Engineer: The surface this binder covers is mostly a face of beta strands, with exposed aromatic rings among polar and charged side chains. It belongs to a DUF3127 domain-containing protein from Bacteroidota.

The target sequence is: MSCELTGKLIEKLQPVSGESKNGKWEKQEFIIETNDQYPKKICISLWNDKVSILGNYAVGDKVKISVNVASREYNGRWFTDVTAWRIEKEADEGMNLPPVDDLPPDEMSGEDDLPF

The starting design, a 71-residue minibinder, is: NNGFRFTQQQKYDLIDAMAIMVILRFMRRINRLQDRGASEAAIEAANERFDRDWEGMFDEADRIIAALEAQ

The predicted pose of the binder on its target:
Amino acid sequence: MSCELTGKLIEKLQPVSGESKNGKWEKQEFIIETNDQYPKKICISLWNDKVSILGNYAVGDKVKISVNVASREYNGRWFTDVTAWRIEKEADEGMNLPPVDDLPPDEMSGEDDLPF
Amino acid sequence: NNGFRFTQQQKYDLIDAMAIMVILRFMRRINRLQDRGASEAAIEAANERFDRDWEGMFDEADRIIAALEAQ
Repeated sequence: MSCELTGKLIEKLQPVSGESKNGKWEKQEFIIETNDQYPKKICISLWNDKVSILGNYAVGDKVKISVNVASREYNGRWFTDVTAWRIEKEADEGMNLPPVDDLPPDEMSGEDDLPF
Repeated sequence: NNGFRFTQQQKYDLIDAMAIMVILRFMRRINRLQDRGASEAAIEAANERFDRDWEGMFDEADRIIAALEAQ
């Protein structure tokens, strides 16, 4: 299930890369600070083609980020991935994008080829 | 016995590699949906598919390990 986070972009971390059987991947993490009574810092990841999107934002920008949150366990310790799939500037200057005409959903008729 | 056995670290490395692949599959699906201006319902379905793939990843890793150790 996705959720939305809002805050101020305070840091962009160094991109990292690797290689899988499905090709090369790139990940870049960034830090936001929430705008609430007790601000929190949240580390969020961008992957592959989405990494370049971070270049459109500067430290200090107020952003709204749609994320997926999931955790994995290693040796009795839990690690959480916060994966961004959409970044928008928060409404300090409204965005007036024209509506996109609806198309039929592009549902893959088959699943991705991965066995899991 | 000369059978192969996964160490605990190798099992964790497998899960990490599979998690990356599940994330990248989700990103590719999201990218296609966003490029076509898909509805929010289609986006939510992609997130639900990610949830299923993430959960299934653990069972699939166990299956892979068992198959390779049985060789």

Analyst: The binder meets that face with two helices joined by a loop. All structures and outcomes here are computed from models of the interface, not measured. Each trial is compared with the working design, meaning the best so far.

Engineer: Trial 1 is I20F. In the binder's first helix, I20 rests against target W25 and W47. What does an aromatic ring do there?

Analyst: Predicted binding is weaker, so I20 stays. The mutant cannot be placed reliably on the target, leaving its contacts unknown. Possibly the space beside the tryptophans fits isoleucine but not a larger, rigid ring.

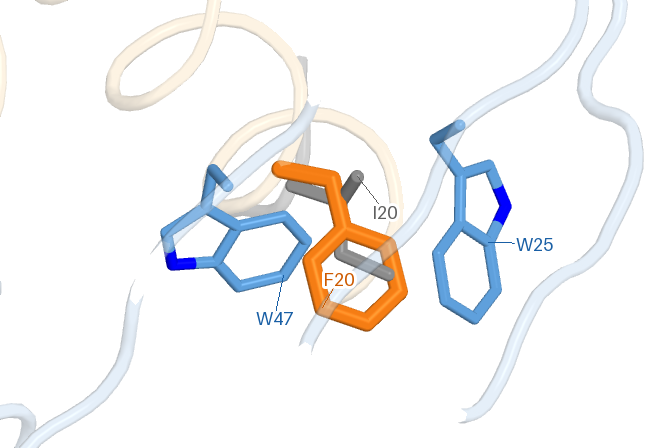
I20F with target W25 and W47, showing the old side chain in gray, the new one in orange and target residues in blue. These views use one predicted model apiece and draw its polar contacts as dashes; only those that persist from model to model count as bonds in the text.

Engineer: Trial 2 is F50H/W54Y, in the second helix. F50 touches target N68 and A70, while W54 lies along A70, S71 and R72 and hydrogen-bonds to the S71 backbone.

Analyst: Predicted binding is much stronger, and both mutations enter the working design. H50 keeps the N68 contact. Y54 loses the backbone bond but covers the same residues and hydrogen-bonds to target D81. Elsewhere, binder I23 reaches D81, binder F26 meets target T83, and binder D51 hydrogen-bonds to N68. Smaller rings with polar groups may let the helices settle closer, though this trial cannot divide the credit.

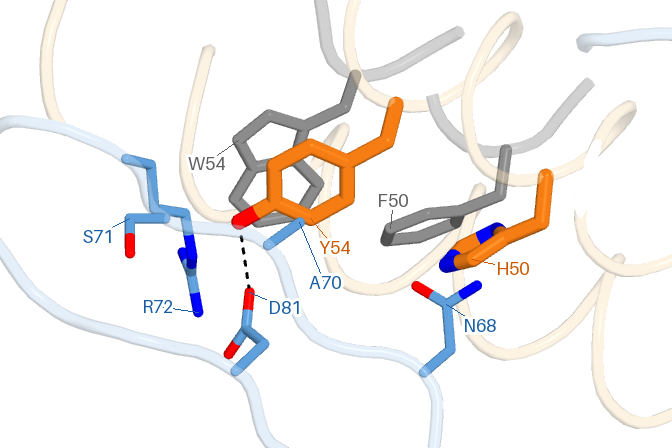
F50H/W54Y with target N68, A70, S71, R72 and D81.

Engineer: Trial 3 is Y12D/E60D. Y12, in the first helix, touches target Y74, and E60, in the second, touches the target's terminal F116. How do aspartates fare?

Analyst: Predicted binding is about the same, and neither is kept. D12 still meets Y74, while D60 has no lasting partner. Neither the ring at 12 nor that F116 contact seems essential here.

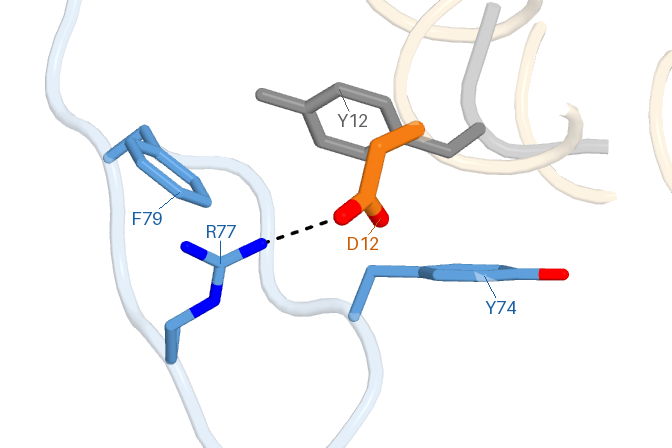
Y12D with target Y74, R77 and F79.

Engineer: Trial 4 is Y12F/H50Y, changing the residues against target Y74 and N68, respectively.

Analyst: The pair weakens predicted binding and is dropped. F12 touches target F79 as well as Y74, and Y50 remains against N68. Those contacts do not explain the loss, and either mutation could be responsible.

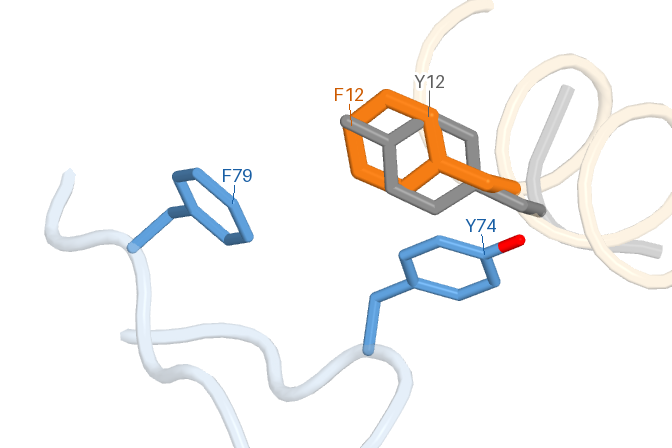
Y12F with target Y74 and F79.

Engineer: Trial 5, H50F, returns the histidine beside target N68 to phenylalanine while keeping binder Y54. What happens?

Analyst: Predicted binding becomes much weaker, so H50 stays. F50 still touches N68, but the binder sits differently. This isolates histidine as important, at least alongside Y54. Its compact, polar ring probably suits the asparagine amide better than a larger hydrocarbon ring does.

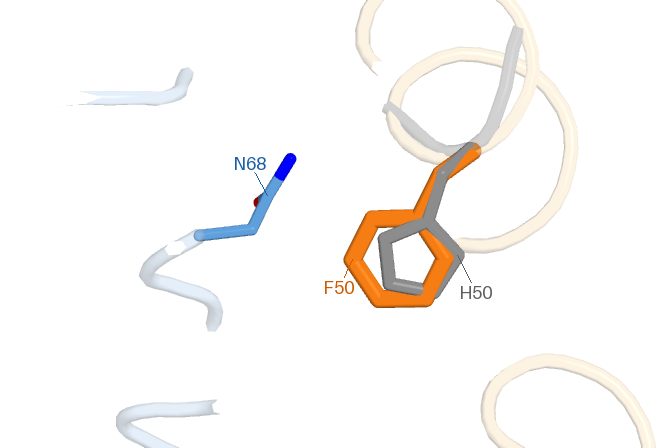
H50F with target N68, the old binder overlaid on the new pose.

Engineer: Trial 6 is Y12F alone, removing the hydroxyl from the ring against target Y74.

Analyst: There is essentially no change in predicted binding, and Y12 is retained. F12 again adds target F79, without evident benefit. That points to H50Y as the likely cost in trial 4, consistent with position 50 preferring histidine to either larger ring.

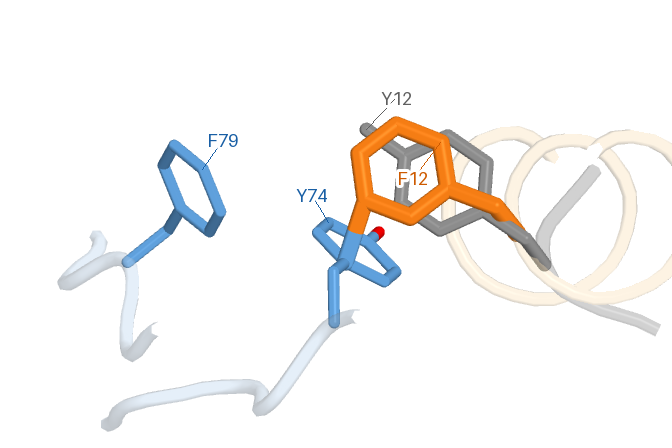
Y12F with target Y74 and F79.

Engineer: Trial 7 is Y54V. The tyrosine spans target A70, S71, R72 and D81, hydrogen-bonding to D81. How does valine compare?

Analyst: It gives weaker predicted binding and is not kept. V54 reaches only A70, and a new contact between binder F58 and target E73 does not compensate. Valine presumably lacks both the length to cover this patch and a hydroxyl for the aspartate.

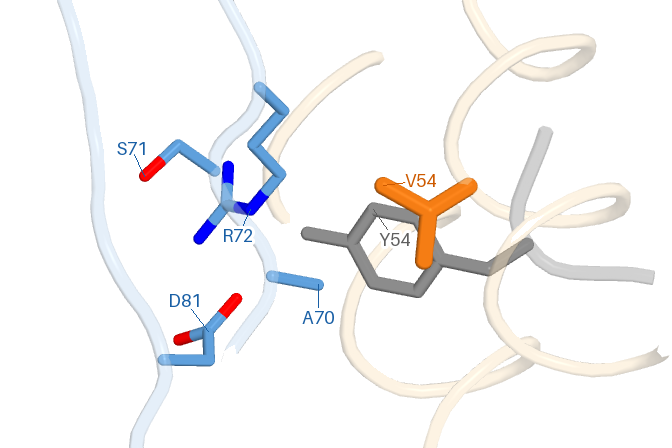
Y54V with target A70, S71, R72 and D81.

Engineer: Trial 8 is R36L, at the end of the first helix. R36 touches L103 in the target's C-terminal stretch.

Analyst: Predicted binding weakens, so R36 remains. L36 finds no consistent contact, although leucine might seem a natural partner for leucine. That stretch is rich in acidic residues, so arginine's charge may matter along with its reach.

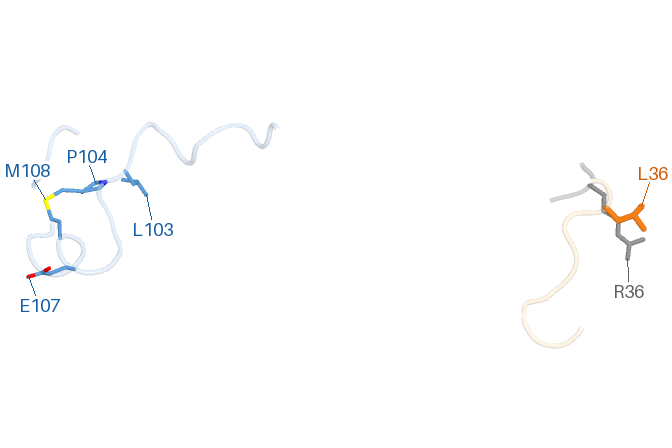
R36L with target L103, P104, E107 and M108.

Engineer: Trial 9 is I30M, where the first helix leans on target W85. What comes of exchanging these hydrophobic residues?

Analyst: Weaker predicted binding, and I30 stays. M30 still touches W85, but the binder moves, and the salt bridge from its E40 to target R86 disappears. Branched isoleucine may brace the helix against the ring better than flexible methionine.

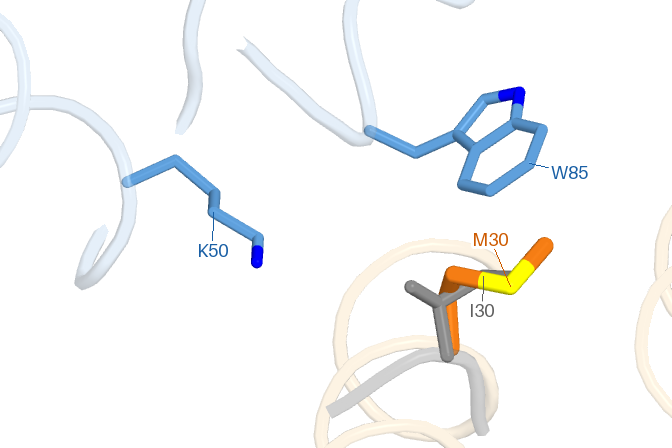
I30M with target K50 and W85.

Engineer: Trial 10 is R36F/A38V. R36 contacts target L103, while A38, in the binder's loop, has no regular target partner.

Analyst: Predicted binding is far weaker, and both are discarded. Neither new residue holds a target contact. Binder Q34 loses its hydrogen bond to the target W85 backbone, and binder E40 loses its bridge to R86. The pair may disturb the turn between the helices, but each mutation's share is unresolved.

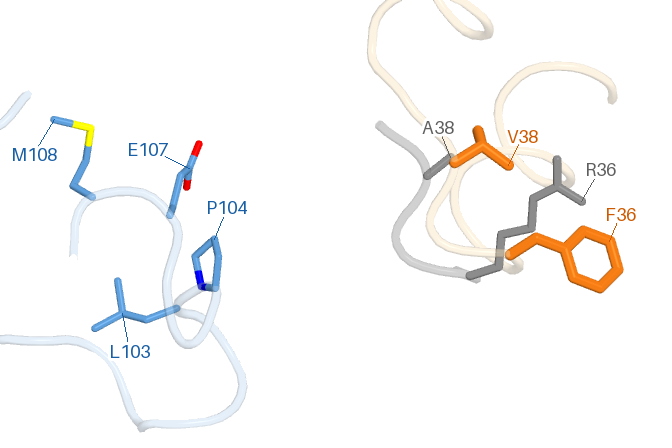
R36F/A38V with target L103, P104, E107 and M108.

Engineer: Trial 11 is D16L, in the first helix. D16 forms a salt bridge with target R72. What does leucine do?

Analyst: It weakens predicted binding, so D16 is retained. L16 only grazes R72, the binder repositions, and binder A19 loses its own R72 contact. The likely cost is replacing a charge pair with little hydrophobic packing in return.

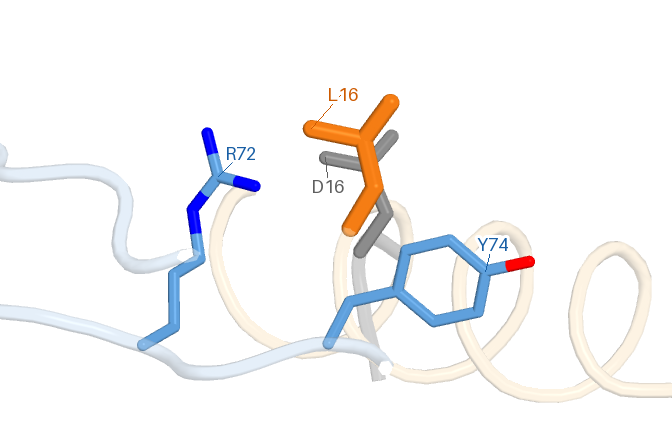
D16L with target R72 and Y74.

Engineer: Trial 12 is A19K, one helical turn along, where the alanine touches target R72.

Analyst: Predicted binding is much stronger, and K19 joins H50 and Y54 in the working design. The lysine forms a salt bridge with target D81. Binder D16 switches its bridge from target R72 to R77, binder Y54 leaves R72, and binder Y12 and I15 gain contact with target F79. Lysine apparently reaches a charge that alanine cannot, and the surrounding rearrangement may contribute too.

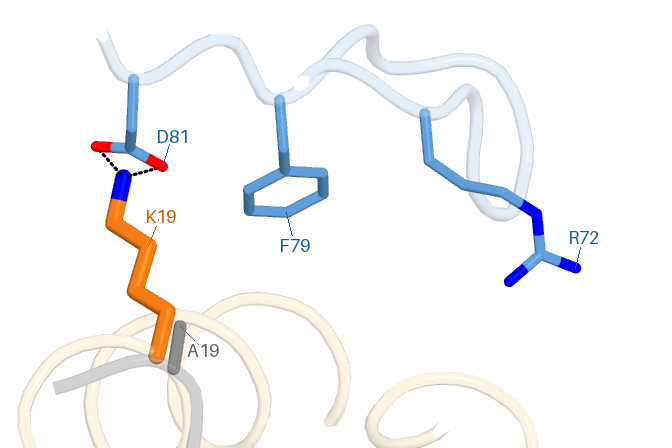
A19K with target R72, F79 and D81.

Engineer: Trial 13 is G37E, at a loop glycine with no persistent target contact. Does a charged side chain matter there?

Analyst: Predicted binding stays about level, and G37 is kept. E37 does not engage the target either. A distant hydrogen bond appears between binder Q8 and the target N75 backbone, with no clear benefit.

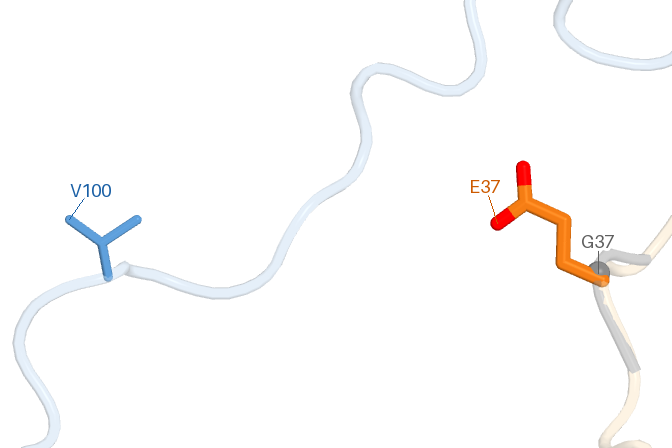
G37E with target V100.

Engineer: Trial 14 is E55W, in the second helix. E55 lies against target R72 and forms a salt bridge with it.

Analyst: The mutation leaves predicted binding roughly unchanged and is not adopted. W55 rests against R72 and hydrogen-bonds to it through backbone. These interactions may offset the lost charge pair.

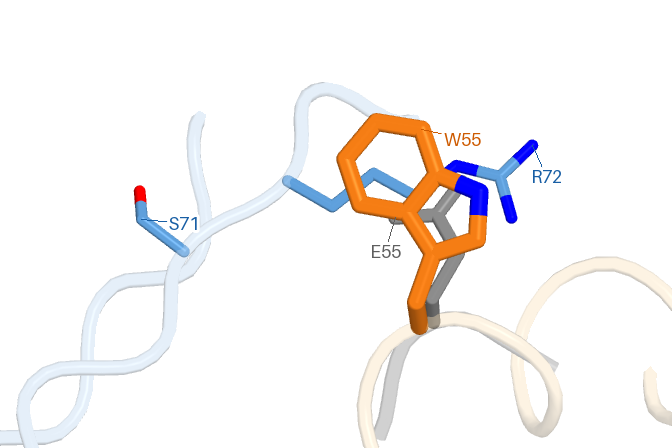
E55W with target S71 and R72.

Engineer: Trial 15 is R25D/Y54Q. R25, in the first helix, has no stable target contact in the working design. Y54 touches target A70, S71 and D81, hydrogen-bonding to D81 and the F79 backbone.

Analyst: Together they give weaker predicted binding, and neither carries forward. D25 remains unengaged, and Q54 only brushes target N68, A70 and D81. The binder shifts, separating its I23 from target D81 and its M27 from W85, and breaking its N31 hydrogen bond to D49. Losing the tyrosine is a plausible cause, given Y54V, but the charge reversal at 25 may also count.

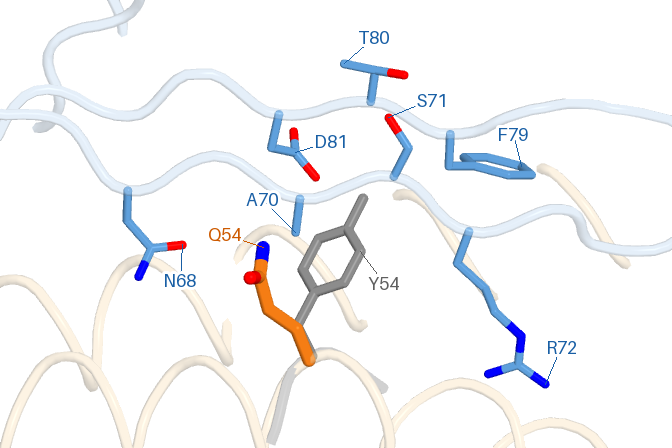
Y54Q with target N68, A70, S71, R72, F79, T80 and D81.

Engineer: Trial 16 is N47Y, in the second helix. N47 touches target S2 and hydrogen-bonds to N68. How does tyrosine fare?

Analyst: Predicted binding is much weaker, so N47 stays. Y47 touches target S2, N68 and W85, with a hydrogen bond to W85 in place of N68. Binder F26 loses W85, and binder Q34 now rests against that residue but loses the bond to its backbone. The bulky ring probably gains its contacts by displacing more useful ones.

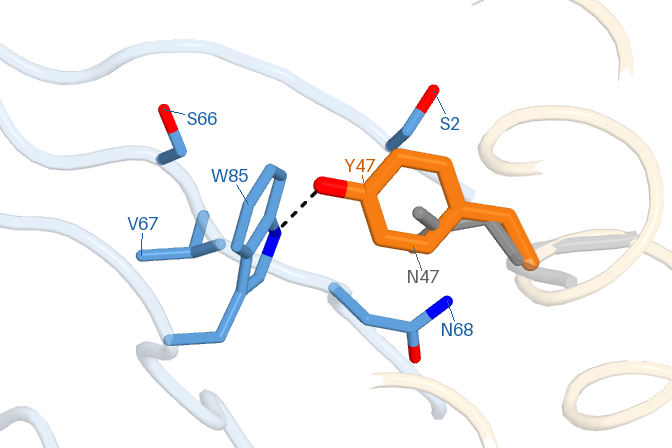
N47Y with target S2, S66, V67, N68 and W85.

Engineer: Which design is best overall?

Analyst: The one carrying A19K/F50H/W54Y, whose predicted binding is much stronger than the starting design's.

Its sequence is: NNGFRFTQQQKYDLIDAMKIMVILRFMRRINRLQDRGASEAAIEAANERHDRDYEGMFDEADRIIAALEAQ

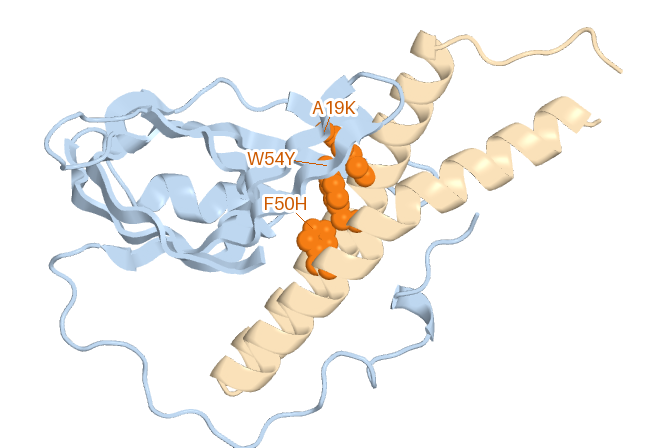
The whole final complex, with the target pale blue, the binder pale orange and the side chains changed by A19K/F50H/W54Y as orange spheres.

Engineer: What does this target want from a binder?

Analyst: The predictions favor hydrophobic side chains over the target's tryptophans: binder I20 and L24 on W25 and W47, and binder F26, M27, I30 and I43 around W85. Shape seems to matter, since isoleucine outperforms phenylalanine at 20 and methionine at 30.

They also favor matched partners for the polar residues. Target D81 takes a lysine's positive charge from binder position 19 and a tyrosine's hydroxyl from 54. Target N68 prefers compact polar neighbors, asparagine at 47 and histidine at 50, and an aspartate at 16 pairs with a target arginine.

Binder positions 12, 37, 55 and 60 appear to tolerate the substitutions tried, without gain. The predictions disfavor larger rings at 47 and 50, shorter side chains at 54, and hydrophobic replacements at 16 or 36, even though R36 has no lasting contact in the final model.